# Nanobody replacements against a DUF306 domain-containing protein

The target is a DUF306 domain-containing protein from a Flavobacteriaceae bacterium.

Target sequence: MRGLHFTTRLDSLNTMLFGAFIVIGLMGSCGGSKTLKESQIPAPSGLYHVIAIEEMSLSETQPTLNFDLEQNRLTGNAGCNQFGGRLILRQENISVDSLMATKMYCSDAVMAIEYKFLRHIGRPMQWTQNGDTLSLSADESPYIMIAVKTKDQ

Starting nanobody, numbered sequentially along the chain: DVQLVESGGGLVQPGGSLRLSCAASGRTLSTYAMGWFRQAPGKEREFVVAILNEKEIIDAVSLEGRFTISRDNAKNTVYLQINSLRPEDTAVYYCASTNISSFWGRDFIQAFKYWGQGTLVTVSS

Backbone model:
């Protein structure tokens, strides 16, 4: 079986062009210019799994985040239930409009994780990304969730 | 064609409860997804809760589970139970239906094809 060539050689170039706008947004923040770390941080795309919420490391129950930038949707599993909503992604900010979820009940431990996850996803957050690690923060907490991009097969 | 008629709206006090009904006619809706939406003054219509088939319920997370949908296939009717009413729940409530099979990649309001005319719920002290 042929793995389709990654398409893509020219697609790599297109990706670089889209990344340029991230630099400008970061440089425009306040008087203490934010470090231009990899000035063109690409927006999160594809599937991530959450490895920590509010300083709690997650192992057995890891919510997922699927960023569909073509349809402007965020979907995934919150622990027990599927969820989805309209993704509003800005240079430093992320929010989810019309957040919805299924109504199944799992163990108390799973539901506790899901409750925290959905509370955070339901509010505006700031995001940063370093490699495959996505960090989400809000208010006083520098990192309310940490997620890692899931490798495709 | 499907015709949907909502009823049961009215004036209630904060903390109260209300049950809305949506009677369907024209076609049997047992294989359709049924949903409730609402539109507050000056706001866009928003999703409240839906029942897919007989088992799967999807609700708006921001509404904190205060809205419960149920279906009576014998009467071709769906219900919306609204508990712990708050002033921000004041809106026109719409019943809607669709035969769509994919939900998570879509905006629900665009996926619903048939709409009732709405019933007004007013929550005031």
């Amino acid at each position: 079986m042929r793995g389709l060539h990654f398409t893509t050689r020219l697609d790599s170039l297109n990706t670089m062009l889209f990344g340029a706008f991230i630099v400008i947004g970061l440089m425009g923040s306040c008087g203490g210019s934010k470090t231009l770390k990899e000035s063109q941080i690409p927006a999160p795309s594809g599937l991530y799994h959450v490895i920590a919420i509010e300083e709690m490391s997650l192992s057995e129950t890891q919510p997922t985040l699927n960023f569909d930038l073509e349809q402007n949707r965020l979907t995934g599993n919150a622990g027990c239930n599927q969820f989805g909503g309209r993704l509003i992604l800005r240079q430093e900010n992320i929010s989810v409009d019309s957040l919805m979820a299924t109504k199944m009940y799992c163990s108390d431990a799973v539901m506790a994780i899901e409750y925290k996850f959905l509370r955070h996803i339901g509010r505006p957050m700031q995001w940063t990304q370093n490699g495959d690690t996505l960090s989400l923060s809000a208010d006083e907490s520098p990192y309310i969730m940490i997620a890692v991009k899931t490798k495709d097969q | 064609d499907v015709q949907l008629v909502e009823s049961g709206g009215g004036l209630v006090q904060p903390g109260g409860s209300l049950r809305l009904s949506c009677a369907a006619s024209g076609r049997t809706l047992s294989t359709y997804a049924m949903g409730w939406f609402r539109q507050a003054p000056g706001k866009e219509r928003e999703f409240v809760v839906a029942i897919l088939n007989e088992k799967e319920i999807i609700d708006a997370v921001s509404l904190e589970g205060r809205f419960t949908i149920s279906r009576d296939n014998a009467k071709n009717t769906v219900y919306l139970q609204i508990n712990s009413l708050r002033p921000e729940d004041t809106a026109v409530y719409y019943c809607a239906s669709t035969n769509i099979s994919s939900f998570w990649g879509r905006d629900f309001i665009q996926a619903f094809k048939y709409w009732g005319q709405g019933t007004l719920v007013t929550v005031s002290s």

All structures and binding outcomes here are computational estimates, and none has been measured.

## I57H, I58F, W104L, R106D

In the binder's CDR2, I57 makes a backbone hydrogen bond with target K103, and I58 rests against target M100. In CDR3, W104 covers target Q82–G84 and M100–T102, and the backbones of W104 and R106 hydrogen-bond to target R73.

Together, these replacements weaken predicted affinity, so the starting nanobody remains the working design. The binder shifts, all three hydrogen bonds disappear, and L104 packs only against Q82. These losses may explain the decline.

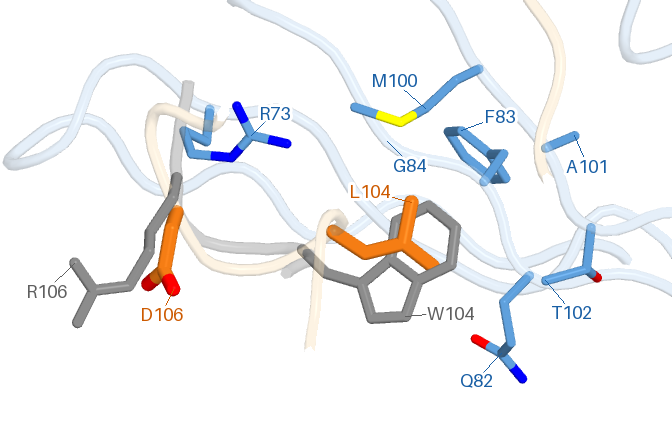
W104L and R106D near target R73, Q82 and M100, with old side chains gray, new ones orange and target residues blue. Throughout, dashed lines are the polar contacts of just the one model drawn; only those that persist from model to model count as bonds in the text.

## D59N, G105P, D107Q, F108S

Binder D59 forms a backbone hydrogen bond with target A101 and a salt bridge with target K103. In CDR3, G105 and D107 graze target R73, while F108 lies against target M100.

The predicted hold is far looser, and no reliable pose emerges. Lost charges, a lost hydrophobic contact and proline's backbone restriction could all contribute.

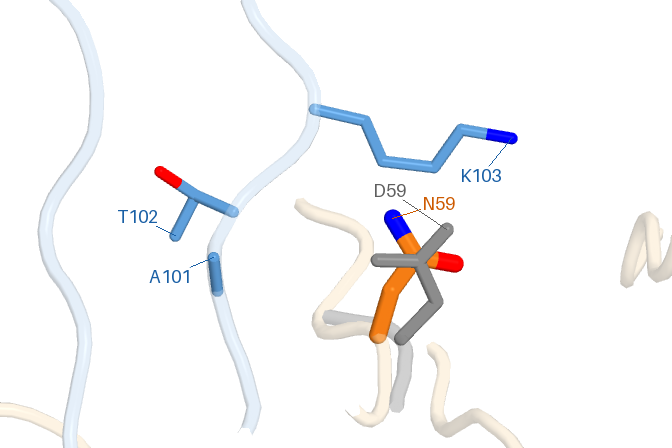
D59N overlaid on the earlier pose, beside target A101, T102 and K103.

## E56W, D107E

Binder E56, in CDR2, sits against target T102, and D107 only brushes target R73.

The variant is expected to bind about as tightly and is not kept. W56 still meets T102, and the longer E107 forms a salt bridge with R73. However, the pose shifts and binder W104 loses target A101 and T102, perhaps offsetting that gain.

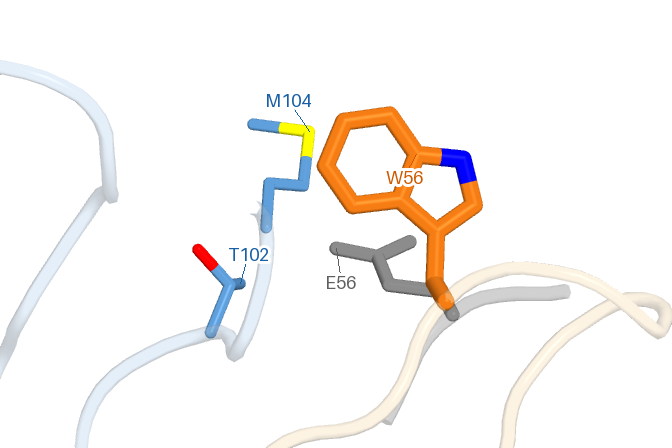
E56W beside target T102 and M104.

## Y32D, W104L

Binder Y32, in CDR1, has no lasting target contact, whereas W104 spans target Q82–G84 and M100–T102.

In predicted binding, the pair is neither a gain nor a loss, and the working design stands. D32 makes no steady contact either, and L104 packs only against Q82. The large tryptophan ring thus appears dispensable.

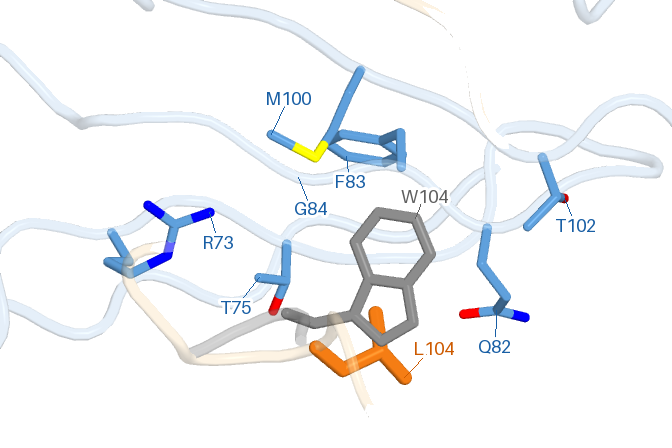
W104L near target Q82, F83, G84 and M100.

## I58L, W104L

The replacement of binder W104 recurs, now with that of I58, which contacts target M100.

Predicted affinity improves, and this variant becomes the working design. In a shifted pose, L58 lies along target M100, A101 and T102, while L104 meets Q82. Since W104L was neutral alongside Y32D, the gain may come from leucine's shape at 58 fitting this arrangement.

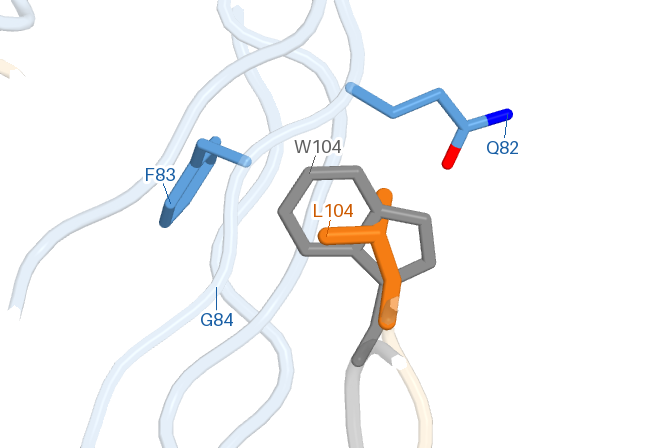
W104L near target Q82, F83 and G84, with the old binder overlaid on the new pose.

## I57P, L104E, R106N, F108A

Binder I57 rests against target K103, and L104 against target Q82. Binder R106 lightly touches target Q71 and R73, as F108 does target M100.

The computed hold is far looser, with no dependable pose, and the variant is dropped. Proline lacks a backbone hydrogen-bond donor, while glutamate and alanine reduce hydrophobic surface; any of these changes might be responsible.

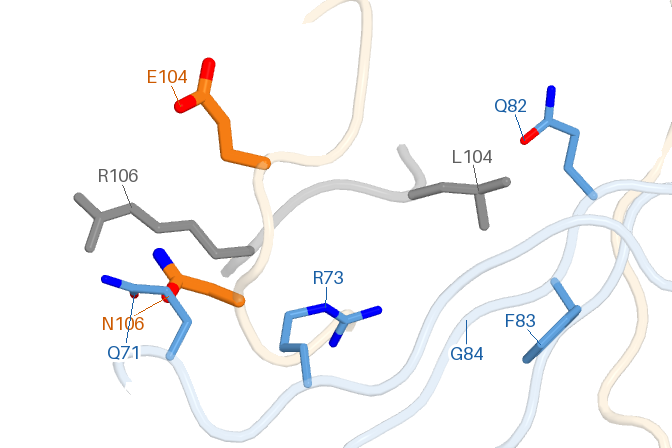
R106N and L104E overlaid on the earlier pose, near target Q71, R73 and Q82.

## E56V, F112Y

Binder E56 now only skims target T102, and F112, in CDR3, has no steady contact.

The variant is predicted to bind less tightly and is set aside. V56 and Y112 touch the target much as their predecessors did. The pose shifts, and binder L104 even gains a backbone hydrogen bond to target R73, so the contacts do not explain the decline.

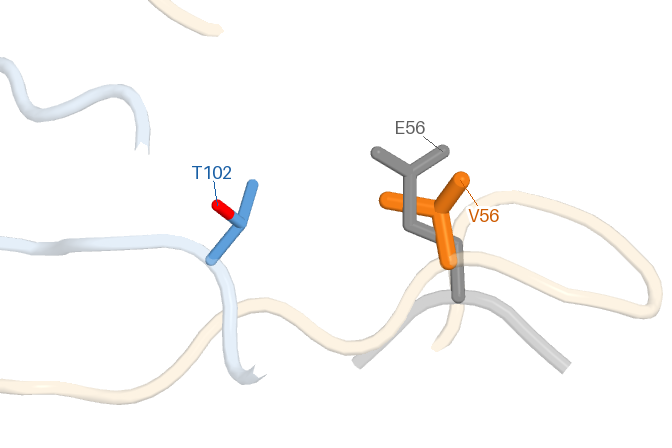
E56V beside target T102.

## F103L, R106L, D107E

Within the binder's CDR3, F103 and D107 lack stable contacts, and R106 grazes target Q71 and R73.

In modelled binding, this is a step backward from the working design. The binder shifts, L103 makes no steady contact, and L106 and E107 merely brush R73. Glutamate at 107 evidently does not guarantee a salt bridge, but the cause of the loss is unclear.

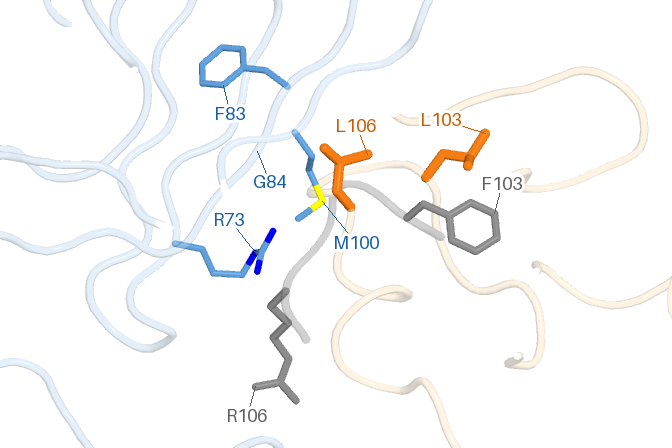
F103L and R106L near target R73, F83 and M100, with the old binder overlaid on the new pose.

## E56Q, I57L, F108P

Binder E56 and F108 lightly touch target T102 and M100, respectively, while I57 lies against target K103.

These replacements improve predicted affinity and enter the working design. The pose shifts and the contacts of Q56 and L57 fade, but P108 settles against M100. Binder L104 gains target G84 and M100, plus a backbone hydrogen bond to R73. Proline may hold CDR3 in a favorable shape, although its effect is not isolated.

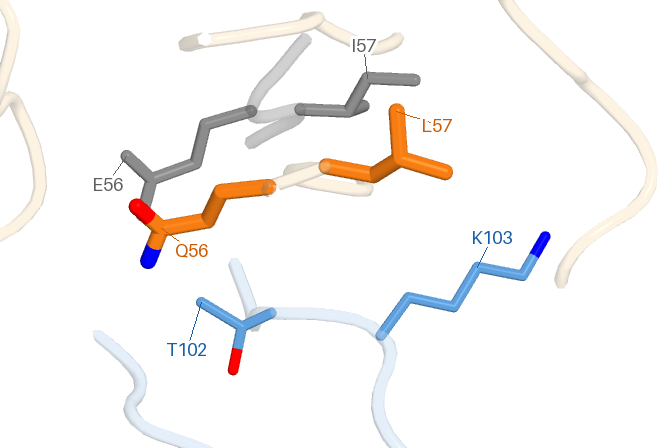
I57L and E56Q beside target T102 and K103.

## K55G, L58I, D107E, K113E

Binder K55, in CDR2, and K113, in CDR3, have no steady contacts. L58 lines target M100–T102, and D107 grazes target R73.

The predicted hold tightens, and all four replacements are carried forward. E107 forms salt bridges with target R73 and R86, while G55 and E113 make no lasting contact. I58 keeps only T102 and binder L104 loses target G84, but binder Q56 gains T102 and F103 gains M100. The paired salt bridges plausibly help, as might removing two lysines from a binder facing a basic surface.

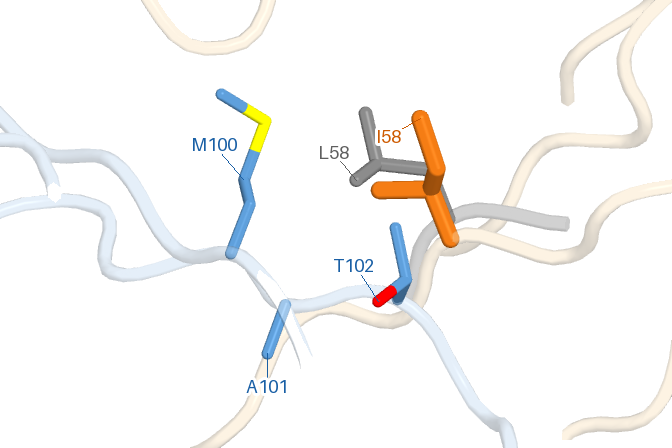
L58I beside target M100, A101 and T102.

## L57I, L104V, R106Y

Binder L57 now packs against target K103 and shares a backbone hydrogen bond with it. L104 contacts target Q82, F83 and M100, and the backbones of L104 and R106 bond to target R73.

The variant is expected to bind less tightly and is not adopted. The hydrogen bonds persist, Y106 reaches target F6, and binder I58 gains M100. The shorter V104 loses M100, one possible cost among three simultaneous changes.

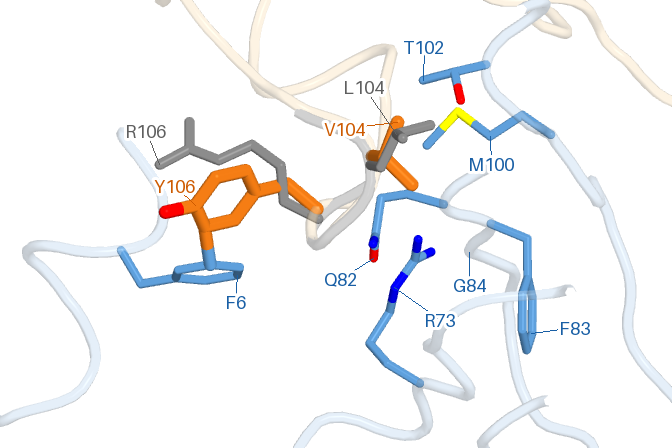
L104V and R106Y near target F6, R73, Q82 and M100, with the old binder overlaid on the new pose.

## E54S, I58L, F103L

Binder E54, in CDR2, has no stable contact. I58 meets target T102, and F103 meets target M100.

Computed binding neither gains nor loses, leaving the working design unchanged. L58 keeps T102, L103 only brushes M100 and target R73, and binder L104 regains target G84. Any advantage of leucine at 58 seems to depend on its surroundings.

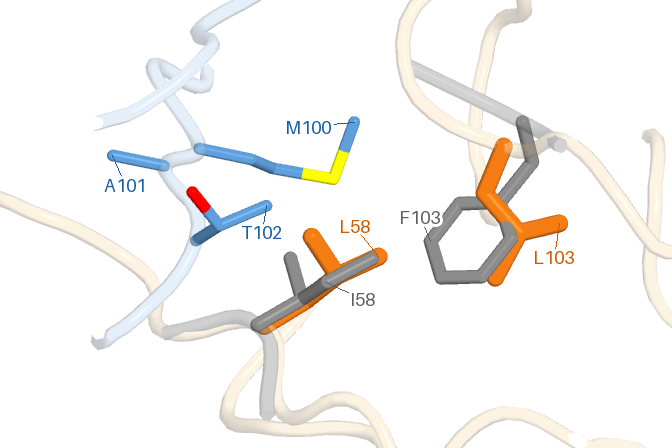
I58L and F103L near target M100, A101 and T102.

## Q56Y, L104I, G105Y, R106Y

Binder Q56 contacts target T102, and L104 contacts target Q82, F83 and M100. G105 skims target R73 and T75, between the backbone bonds that L104 and R106 make to R73.

Predicted affinity falls sharply, and the variant is discarded. In the shifted pose, Y56 grazes target M104, Y105 lies against Q82 and T102, and I104 loses steady contact. Y106 rests on R73, but both backbone bonds and both salt bridges from binder E107 vanish. Bulk in place of glycine may displace the loop.

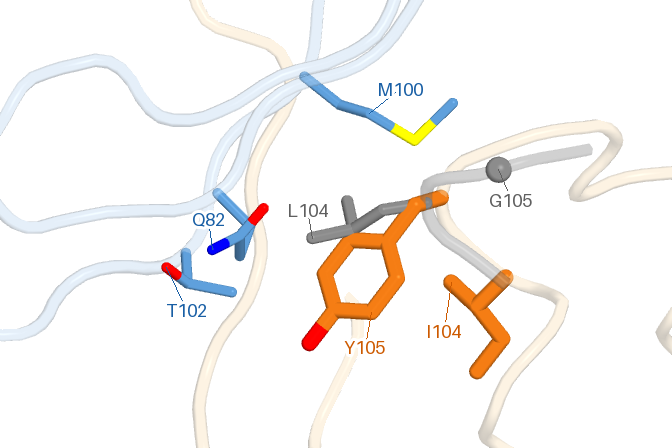
G105Y and L104I near target Q82, M100 and T102, with the old binder overlaid on the new pose.

## L57Y, L104W

Binder L57 pairs with target K103, while L104 sits against target Q82, F83 and M100.

The modelled hold stays about as it was, and the working design is retained. Y57 preserves the K103 contacts, consistent with a backbone bond that tolerates different side chains. W104 adds target G84, A101 and T102 and a hydrogen bond to Q82, yet its wider coverage again brings no apparent advantage.

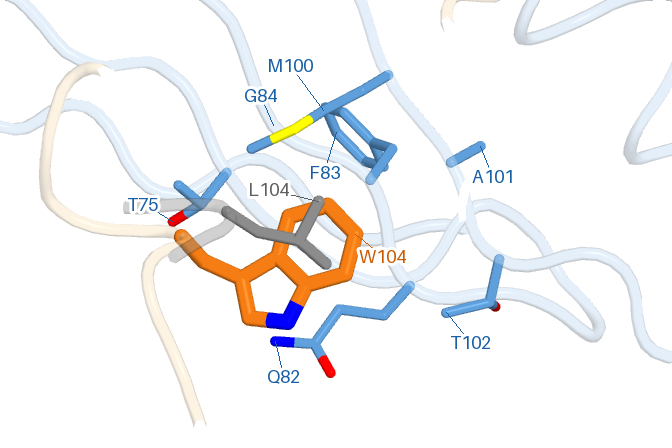
L104W near target Q82, F83, G84 and M100.

## D59Q, L104G, G105S

Binder D59 forms a salt bridge with target K103, L104 packs against target Q82, F83 and M100, and G105 brushes target R73 and T75.

The variant is predicted to bind less tightly and is not kept. Q59 and G104 preserve their backbone bonds to target A101 and R73, and S105 touches only lightly. The salt bridge and leucine packing are gone, suggesting that backbone bonds cannot make up for them.

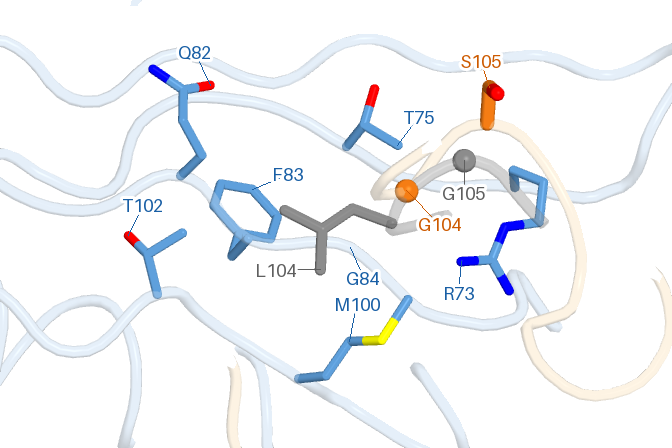
L104G and G105S near target R73, Q82, F83 and M100.

## I58N, E107R

Binder I58 lies against target T102, and E107 bridges target R73 and R86.

In predicted binding, this is a large step backward, with no credible pose. Arginine at 107 would face two like charges, and asparagine at 58 replaces a hydrophobic side chain with a polar one. Either could disrupt the interface.

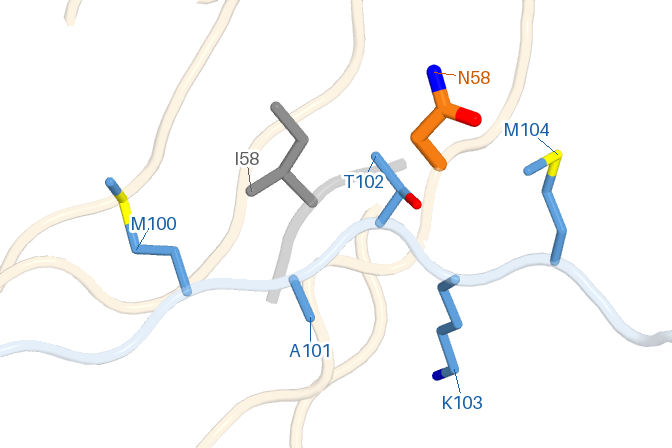
I58N overlaid on the earlier pose, near target M100, T102 and K103.

## What the target wants

The best design carries K55G, E56Q, I57L, W104L, D107E, F108P and K113E. It has a confidently modelled interface and is predicted to bind far better than the starting nanobody.

Final sequence: DVQLVESGGGLVQPGGSLRLSCAASGRTLSTYAMGWFRQAPGKEREFVVAILNEGQLIDAVSLEGRFTISRDNAKNTVYLQINSLRPEDTAVYYCASTNISSFLGREPIQAFEYWGQGTLVTVSS

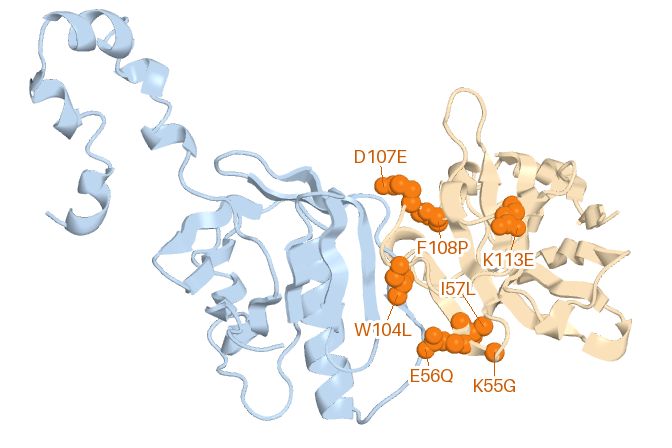
The final complex, with the target pale blue, the binder pale orange and side chains that differ from the start as orange spheres.

The predictions favor a binder whose backbone pairs with the target's L99–K103 stretch through L57, D59 and framework V61, and bonds to target R73 through positions 104 and 106. They favor hydrophobic side chains around target M100, supplied by binder F103, L104, P108, V61 and framework F47. Leucine or tryptophan suits binder position 104, and isoleucine or leucine suits 58, beside target T102. Acidic residues complement the target's positive charges, with binder D59 facing K103 and E107 facing R73 and R86.

Although the evidence comes from combined replacements, the predictions argue against neutralizing binder D59, reversing the charge at 107, making 58 polar, shrinking 104 below leucine, or replacing G105 or R106.